# An antibody Fv against a Streptomyces Roadblock/LAMTOR2 domain-containing protein

The target is a Roadblock/LAMTOR2 domain-containing protein from Streptomyces, possibly a single domain of it: MTIEPRIREELHTLRDQVRHFQGGMVASVDGMVIAHDLPDIEPDGLAALTAAAIGVAKRLTEATGQGSFEESLTRGATGYIAAYSAGRRAVLTAVASTDTNVGRLHLQARKAAERIGALVDTAPHR

The starting Fv, with its heavy chain (HC) and light chain (LC) each numbered sequentially: VH: EVQLQQSGPELVQPGASVKISCKTSGYARTFRRVHWVKQSHGKSLEWIGGIHMNDGFTSYKQSFKDKATLTVDKSSSTAYMELNSLTSEDSAVYYCATNGLVYWGQGTLVTVSA VL: DILLTQSPAILSVSPGERVSFSCRASQSVEDNLHWFQQRINGSPRLLIEYADDLASGIPSRFSGSGSGTDFTLTINSVESEDIADYYCQQNEYLPPTFGSGTKLEIK

Here is the predicted structure of the unmutated complex.
């Protein structure tokens, strides 16, 4: 698996760069896990849920004339789940506590998503 | 709370190897990567590499790829760094750190005898 | 690798004086620059994260400023317990790197 370790490095780096980061995952837009750093969350279930949520978010941006989907943020009582387009074929999902600085999360996650998207979009199909 | 306890000082001969341990304790959803940092006599701090406790995934600074080997024992929550082919330039204090360099061990002095 | 240049190498001040430490990065690290204190025989201790955010438990006499390539750590009124080495550290790019340090002495 030539790209999975490189994507895991991106997830680990993001954890180091963002205080209160709790975990990350990269999945295909179809909801298939590519790599994850999720100590307490079942990755296949999260991947399916995020694919569905992004499908709805894409319809929202279309219906309101806001352009292509780029990112979404869901705030729960104790934390955030953020999703970022990672190229054409993947989505980066980040989980962090409500103590996280959301601006820093977005800044670093967008950079990670760009690099991950480049890796996934250029990888041979399997 | 979060604690990193390192193994004690080492006095070793040139050409030998040494293995330093770093036992992590405390509840730590947010620290899965243990970093290793070298501090040479004087003042320099230099990142050696990091290892994830959950899967053993490693990354190394290029200059340490042939010098250091990082491993973990998940059952004991202990990270290890082995330094090989020791020379006097390897004499230093070595730290482990986690949570993005927020929590640090007490350091392990390695002295390569002249 | 990102080079962090700290100046001066040694600062010697009297108690109660204001002191500033300089750190310059070889390229922009945005705000991903952190400051550590290391007392003699001690481990590094985080003082400031993200250029200007005071870490938990750190006295308010410490402050940080800067972005991009130029950063400053300031102690408003130096106390004897502040005798230590001070390091900047960037985490924007792998590998993370540290500055060469500035030693604070009190006369």
């Amino acid at each position: 698996m030539t790209i999975e370790p490189r994507i895991r490095e991106e997830l680990h780096t993001l954890r180091d760069q963002v205080r209160h980061f709790q975990g990350g995952m990269v999945a295909s837009v179809d909801g298939m896990v590519i790599a994850h750093d999720l100590p307490d969350i079942e990755p296949d279930g999260l991947a399916a849920l995020t694919a569905a949520a992004i499908g709805v978010a894409k319809r929202l941006t279309e219906a309101t004339g806001q352009g292509s989907f780029e990112e979404s943020l869901t705030r729960g009582a104790t934390g955030y789940i953020a999703a970022y387009s990672a190229g054409r074929r993947a989505v980066l999902t980040a989980v962090a506590s409500t103590d996280t600085n959301v601006g820093r999360l977005h800044l670093q996650a967008r950079k990670a998503a760009e690099r991950i998207g480049a890796l996934v979009d250029t990888a041979p199909h399997r | 709370e979060v604690q990193l306890q390192q193994s004690g000082p080492e006095l070793v001969q040139p050409g030998a190897s040494v293995k330093i341990s770093c036992k992590t304790s405390g509840y730590a959803r947010t620290f899965r990567r243990v970093h290793w940092v070298k501090q040479s006599h004087g003042k320099s701090l230099e990142w050696i590499g990091g290892i994830h406790m959950n899967d053993g995934f490693t990354s190394y600074k290029q200059s340490f790829k042939d010098k250091a080997t990082l491993t973990v024992d998940k059952s004991s929550s202990t990270a290890y760094m082995e330094l090989n082919s020791l020379t006097s330039e390897d004499s230093a204090v070595y730290y482990c750190a986690t949570n993005g360099l927020v929590y640090w061990g007490q350091g392990t002095l390695v002295t390569v005898s002249a | 690798d990102i080079l962090l240049t700290q100046s001066p190498a040694i600062l010697s001040v009297s108690p109660g004086e204001r002191v500033s430490f300089s750190c310059r990065a070889s390229q922009s690290v945005e705000d991903n620059l952190h400051w550590f204190q290391q007392r003699i025989n001690g481990s590094p201790r985080l003082l400031i994260e993200y250029a200007d955010d005071l870490a938990s438990g750190i006295p308010s006499r410490f402050s940080g400023s800067g972005s991009g390539t130029d950063f400053t750590l300031t102690i408003n009124s130096v106390e004897s317990e502040d005798i230590a080495d001070y390091y900047c550290q960037q985490n924007e790019y792998l590998p993370p790197t540290f500055g060469s340090g500035t030693k604070l002495e009190i006369k």

All the structures and binding outcomes that follow come from computation, and none has been measured.

## The light-chain loops at target D16, Q108 and K111

The first step is LC P96W, in CDR-L3, and it gives a better predicted binder. The proline makes no consistent contact with the target, whereas the tryptophan packs against target D16, a helix residue that the starting design already holds through HC R33 and HC H35. The large ring plausibly fills unused space beside this polar cluster.

Other contacts adjust too. HC F31 replaces HC R32 against target P39, and HC R32 also leaves target R15. New hydrogen bonds join HC S59 to target E9 and LC N32 to target Q108, so part of the benefit may be indirect. The W96 design becomes the incumbent, the best so far and the base for further mutations.

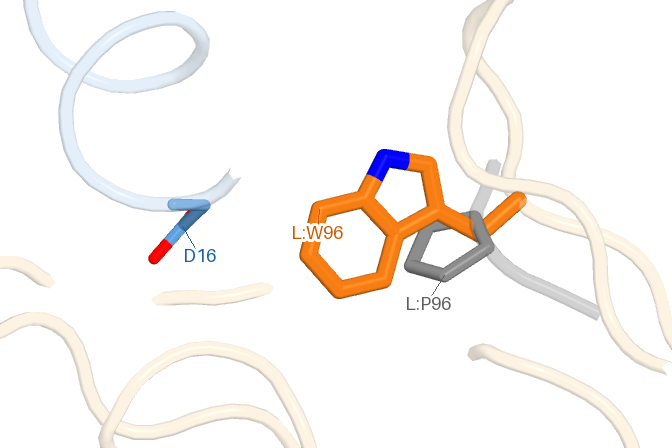
LC P96W beside target D16, with the old side chain in gray, the new one in orange and target residues in blue. Dashes in these pictures mark polar contacts in a single prediction; the text follows the consensus of the predictions, so the two can differ.

With LC E92R, in the same loop, predicted affinity is lower. The glutamate lies against target K111 and forms a salt bridge with it. Arginine gives up that pairing and brings a positive charge close to target K111 and R115, so attraction probably turns into repulsion. A new salt bridge from HC R29 to target D40 does not make up the difference, and the incumbent keeps E92.

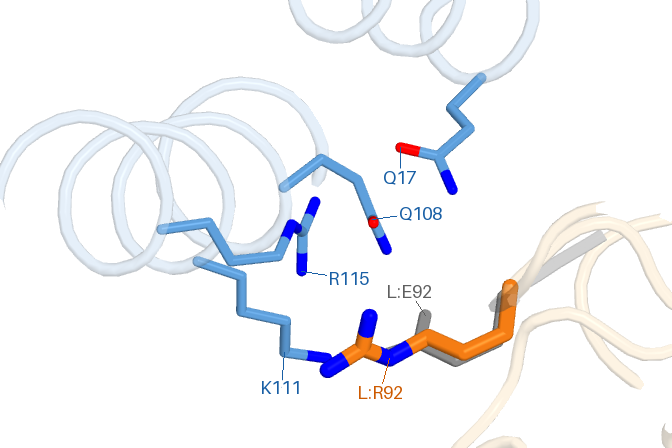
LC E92R with target Q17, Q108, K111 and R115.

LC N32Y, in CDR-L1, makes a poorer predicted binder. Tyrosine hydrogen-bonds to target Q108, as the asparagine does, and also packs against it. On the heavy chain, R29 gains a backbone hydrogen bond to target R15 and a salt bridge to target D40, T30 meets target H20, and F31 comes away from target P39. These contacts do not readily explain the decline, though a rigid ring may be awkward to seat here. The mutation is dropped.

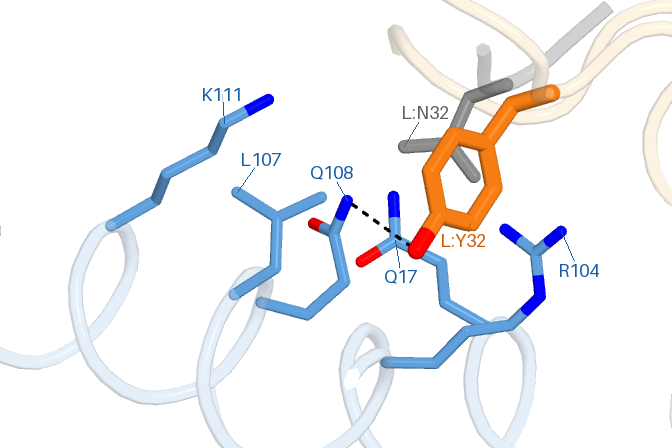
LC N32Y with target Q17, R104, L107, Q108 and K111.

The next step, LC E92Q, leaves predicted affinity lower than the incumbent's. Glutamine has nearly the shape of glutamate but no charge, and it only grazes target Q17, Q108 and K111. The salt bridge to target K111 is gone, while the one from HC R29 to target D40 appears again. Since a neutral replacement loses ground as well as a positive one, the negative charge itself seems to matter. E92 stays.

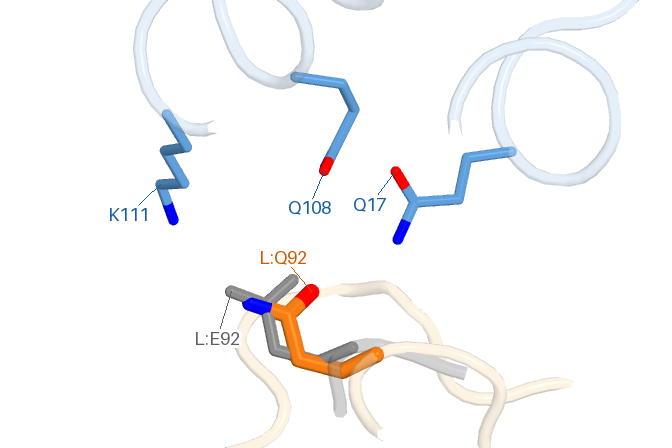
LC E92Q with target Q17, Q108 and K111.

## The helix carrying target R8, E9 and H12

HC D55V, in CDR-H2, yields a far poorer predicted binder. The aspartate forms a salt bridge with target R8, which the small, branched hydrocarbon of valine cannot do. The variant has no reliably modelled pose, so its contacts cannot be described. A reasonable inference is that the charge pair helps fix the Fv on this helix. The incumbent stands.

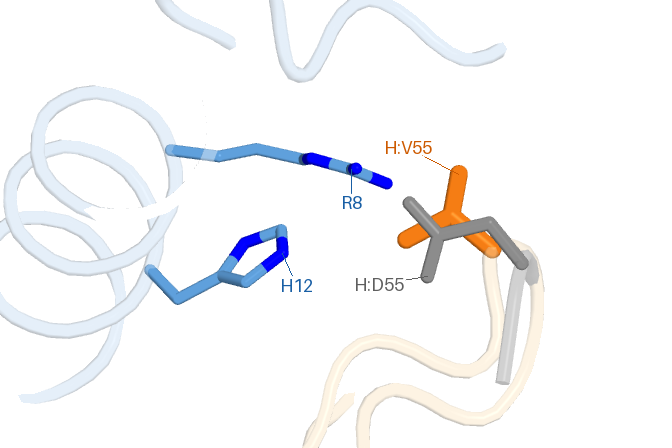
HC D55V laid onto the earlier design's pose, with target R8 and H12.

When HC D55A is combined with LC E30Q, predicted affinity is far lower. In the incumbent, HC D55 pairs with target R8, and LC E30, in CDR-L1, packs against target K111 and forms a salt bridge to it. Both charges go at once, and the variant cannot be placed on the target with confidence. The valine result suggests that losing D55 could be enough, so the cost of E30Q remains unknown. Neither mutation is kept.

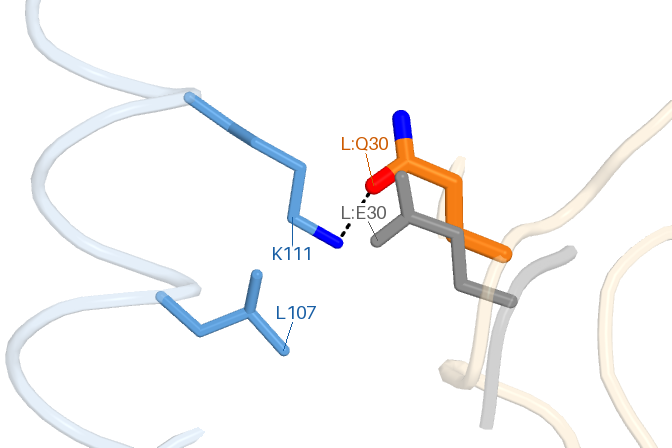
LC E30Q with target L107 and K111.

HC F31Y and HC F57L come together in the next step, and the result is a better predicted binder. In CDR-H1, Y31 keeps the phenylalanine's packing on target P39 and adds a backbone hydrogen bond with target R15. In CDR-H2, F57 lies across target P5, R8, E9 and H12, and the smaller leucine covers the same patch except, in this model, P5. HC D55 gains a hydrogen bond to target H12, while HC S59 loses its bond to target E9.

Leucine may let the loop settle closer to the helix while still covering the nonpolar parts of its side chains, or the gain may come from the tyrosine. The two effects cannot be separated, and both mutations enter the incumbent.

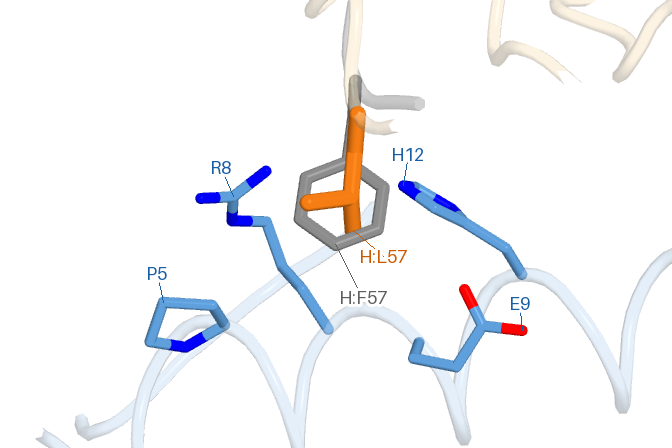
HC F57L with target P5, R8, E9 and H12.

HC S59A, further along CDR-H2, leaves predicted affinity about the same. The serine now only brushes target E9, and the alanine does likewise. The hydroxyl appears to contribute little in this design, in keeping with a hydrogen bond that comes and goes. The incumbent retains serine.

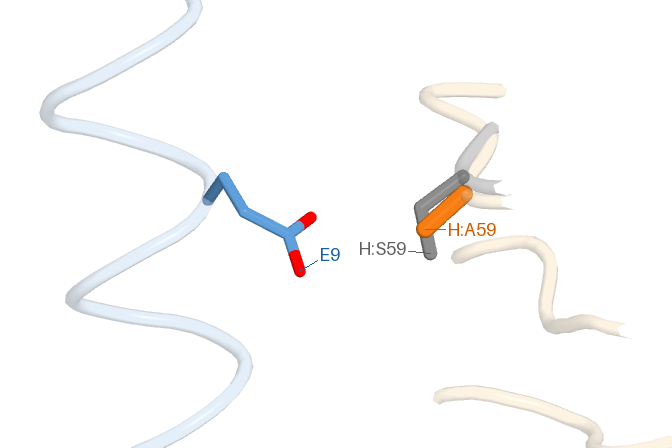
HC S59A beside target E9.

LC L94F is neither a better nor a poorer predicted binder. This CDR-L3 position faces the same helix: leucine rests on target E9, and phenylalanine rests on target T13, one turn along. It looks like an even exchange of one nonpolar contact for another, and L94 remains.

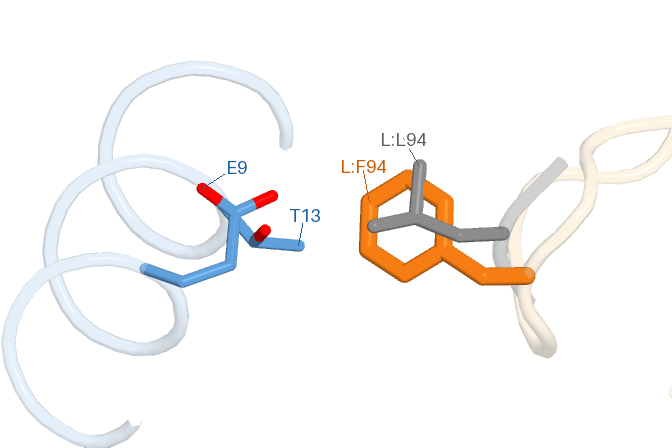
LC L94F with target E9 and T13.

HC D55V is tried again, now alongside HC Y31 and L57, and predicted affinity is far lower. The aspartate here has both its salt bridge to target R8 and a hydrogen bond to target H12, and valine can supply neither. Once more no dependable pose emerges. The need for D55 seems to hold with either phenylalanine or leucine at HC position 57, and the incumbent is unchanged.

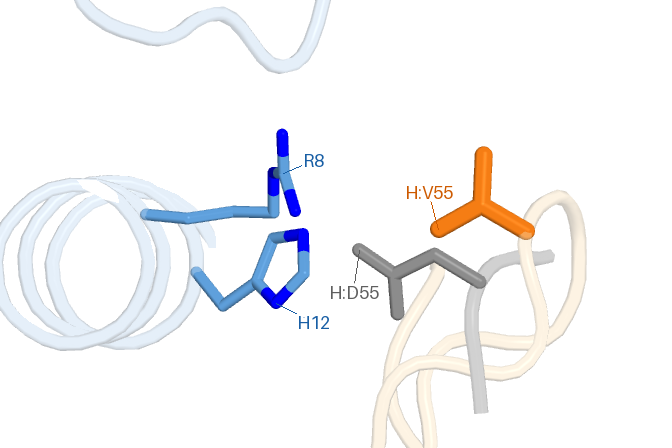
HC D55V with target R8 and H12.

## The surface around target Q17 and R104

LC N32M produces a far better predicted binder. The asparagine offers a hydrogen bond to target Q108. Methionine gives that up and packs against target Q17, R104 and Q108 together, spanning two helices. Around it, LC Y50 gains a hydrogen bond to the backbone of target R19, and LC E30 shifts its packing from target K111 to L107. The bond from HC S59 to target E9 also returns.

Glutamine and arginine have methylene stretches below their polar tips, and a long, flexible side chain can lie along them. That may be why methionine suits a site where asparagine is too short and tyrosine too stiff. M32 joins the incumbent.

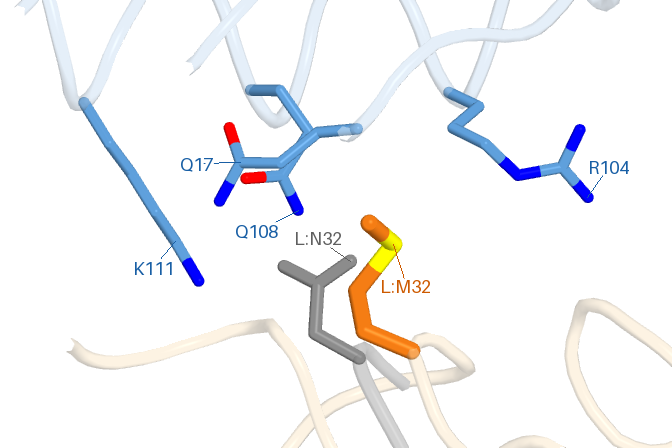
LC N32M with target Q17, R104, Q108 and K111.

Next door, LC D31E brings no appreciable change in predicted affinity. Aspartate and glutamate both form a salt bridge with target R104, whose long side chain can presumably adapt to either. The packing of LC E30 on target L107 and of LC M32 on target R104 is lost, with no evident net cost. The incumbent keeps D31.

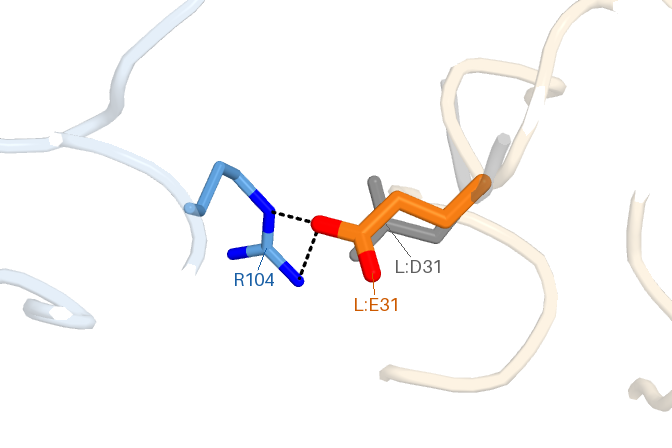
LC D31E beside target R104.

After LC M32Q, predicted affinity is roughly level with the incumbent's. Glutamine still packs against target Q17 and Q108, and it trades methionine's contact with target R104 for a hydrogen bond to the backbone of target Q17. The HC S59 bond to target E9 lapses again. Because a polar side chain of similar length does about as well, the position seems to call for reach and flexibility more than for hydrophobicity. Methionine is retained.

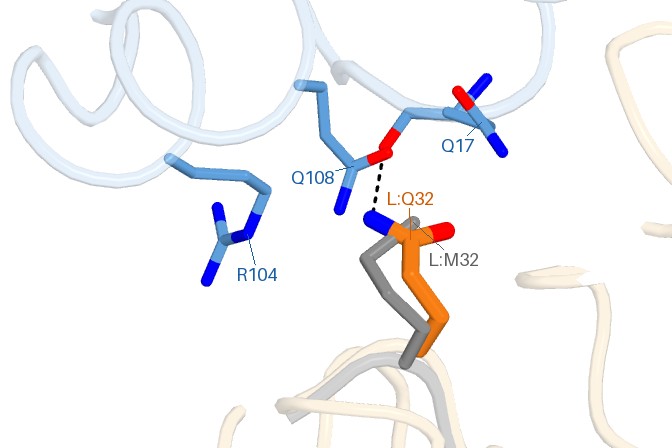
LC M32Q with target Q17, R104 and Q108.

Pairing HC R33E with LC Y50M gives a far poorer predicted binder. HC R33, in CDR-H1, makes salt bridges to target E9 and D16, packs on target H12 and hydrogen-bonds to target T13. Glutamate loses all of this and sets a negative charge near target D16. LC Y50, in CDR-L2, hydrogen-bonds to the backbone of target Q17 and R19 and packs against both, as well as against target R104. Methionine keeps only the R104 contact.

The whole pose shifts. LC D52 finds a salt bridge to target R104 and HC R32 leaves the like-charged target R15, while HC S59 loses target E9 and LC E30 loses target L107. Either mutation could plausibly do serious damage, so the loss cannot be assigned to one. Both are discarded.

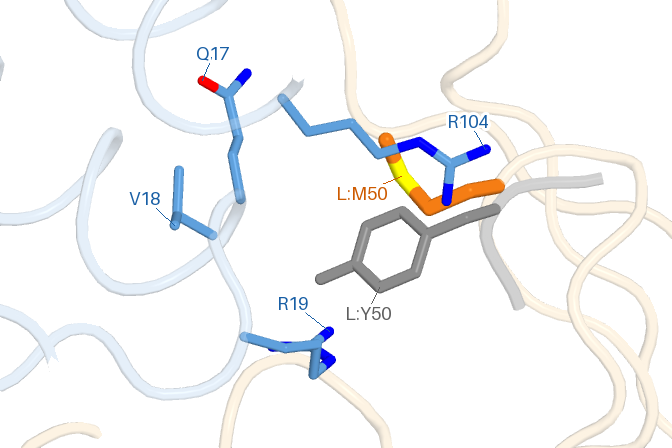
LC Y50M with target Q17, V18, R19 and R104.

LC D53E, also in CDR-L2, is about as good a predicted binder as the incumbent. The aspartate, which pairs with target R104 in the starting design, is by now scarcely in contact with it. The longer glutamate restores the salt bridge, and LC E30 regains its packing on target K111. Target R104 already has a partner in LC D31, which may be why a second acid adds so little. D53 stays.

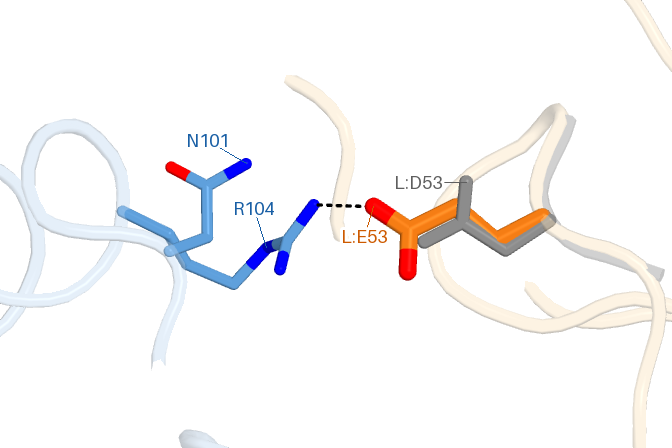
LC D53E with target N101 and R104.

## What the target wants from a binder

The best design of the run carries LC P96W, HC F31Y, HC F57L and LC N32M. It is a far better predicted binder than the starting Fv, and its interface is modelled with confidence.

Its sequence: VH: EVQLQQSGPELVQPGASVKISCKTSGYARTYRRVHWVKQSHGKSLEWIGGIHMNDGLTSYKQSFKDKATLTVDKSSSTAYMELNSLTSEDSAVYYCATNGLVYWGQGTLVTVSA VL: DILLTQSPAILSVSPGERVSFSCRASQSVEDMLHWFQQRINGSPRLLIEYADDLASGIPSRFSGSGSGTDFTLTINSVESEDIADYYCQQNEYLPWTFGSGTKLEIK

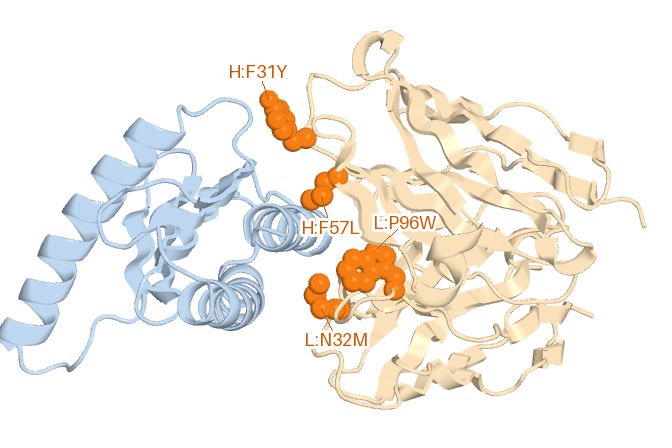
The whole final complex, with the target in pale blue, the binder in pale orange and side chains that differ from the start as orange spheres.

The predictions favor a binder that matches the charges on the target's helices. The firmest evidence is for aspartate at HC 55, facing target R8 and H12, and glutamate at LC 92, facing target K111. LC E30 also pairs with target K111, and LC 31 can meet target R104 with either acid. HC R33 bridges target E9 and D16, and LC Y50 holds the backbone at target Q17 and R19. Both look worth preserving, although they are only ever changed together.

Among these polar contacts, the predictions favor side chains that fit the available space. LC 32 does best with a long, flexible residue, methionine or glutamine, against target Q17 and Q108. Tryptophan is preferred to proline at LC 96, though its packing on target D16 is not prominent in the final model. HC Y31, at target R15 and P39, and HC L57, across target R8, E9 and H12, are favored as a pair. HC 59, LC 53 and LC 94 tolerate the conservative changes tried, without gaining from them.

The predictions argue against removing the acid at HC 55 or LC 92, putting a like charge near target K111 or D16, and placing tyrosine at LC 32. An extra salt bridge or hydrogen bond does not by itself raise predicted affinity on this surface, and the largest single gain comes from a side chain that gives up a hydrogen bond and reaches further across it.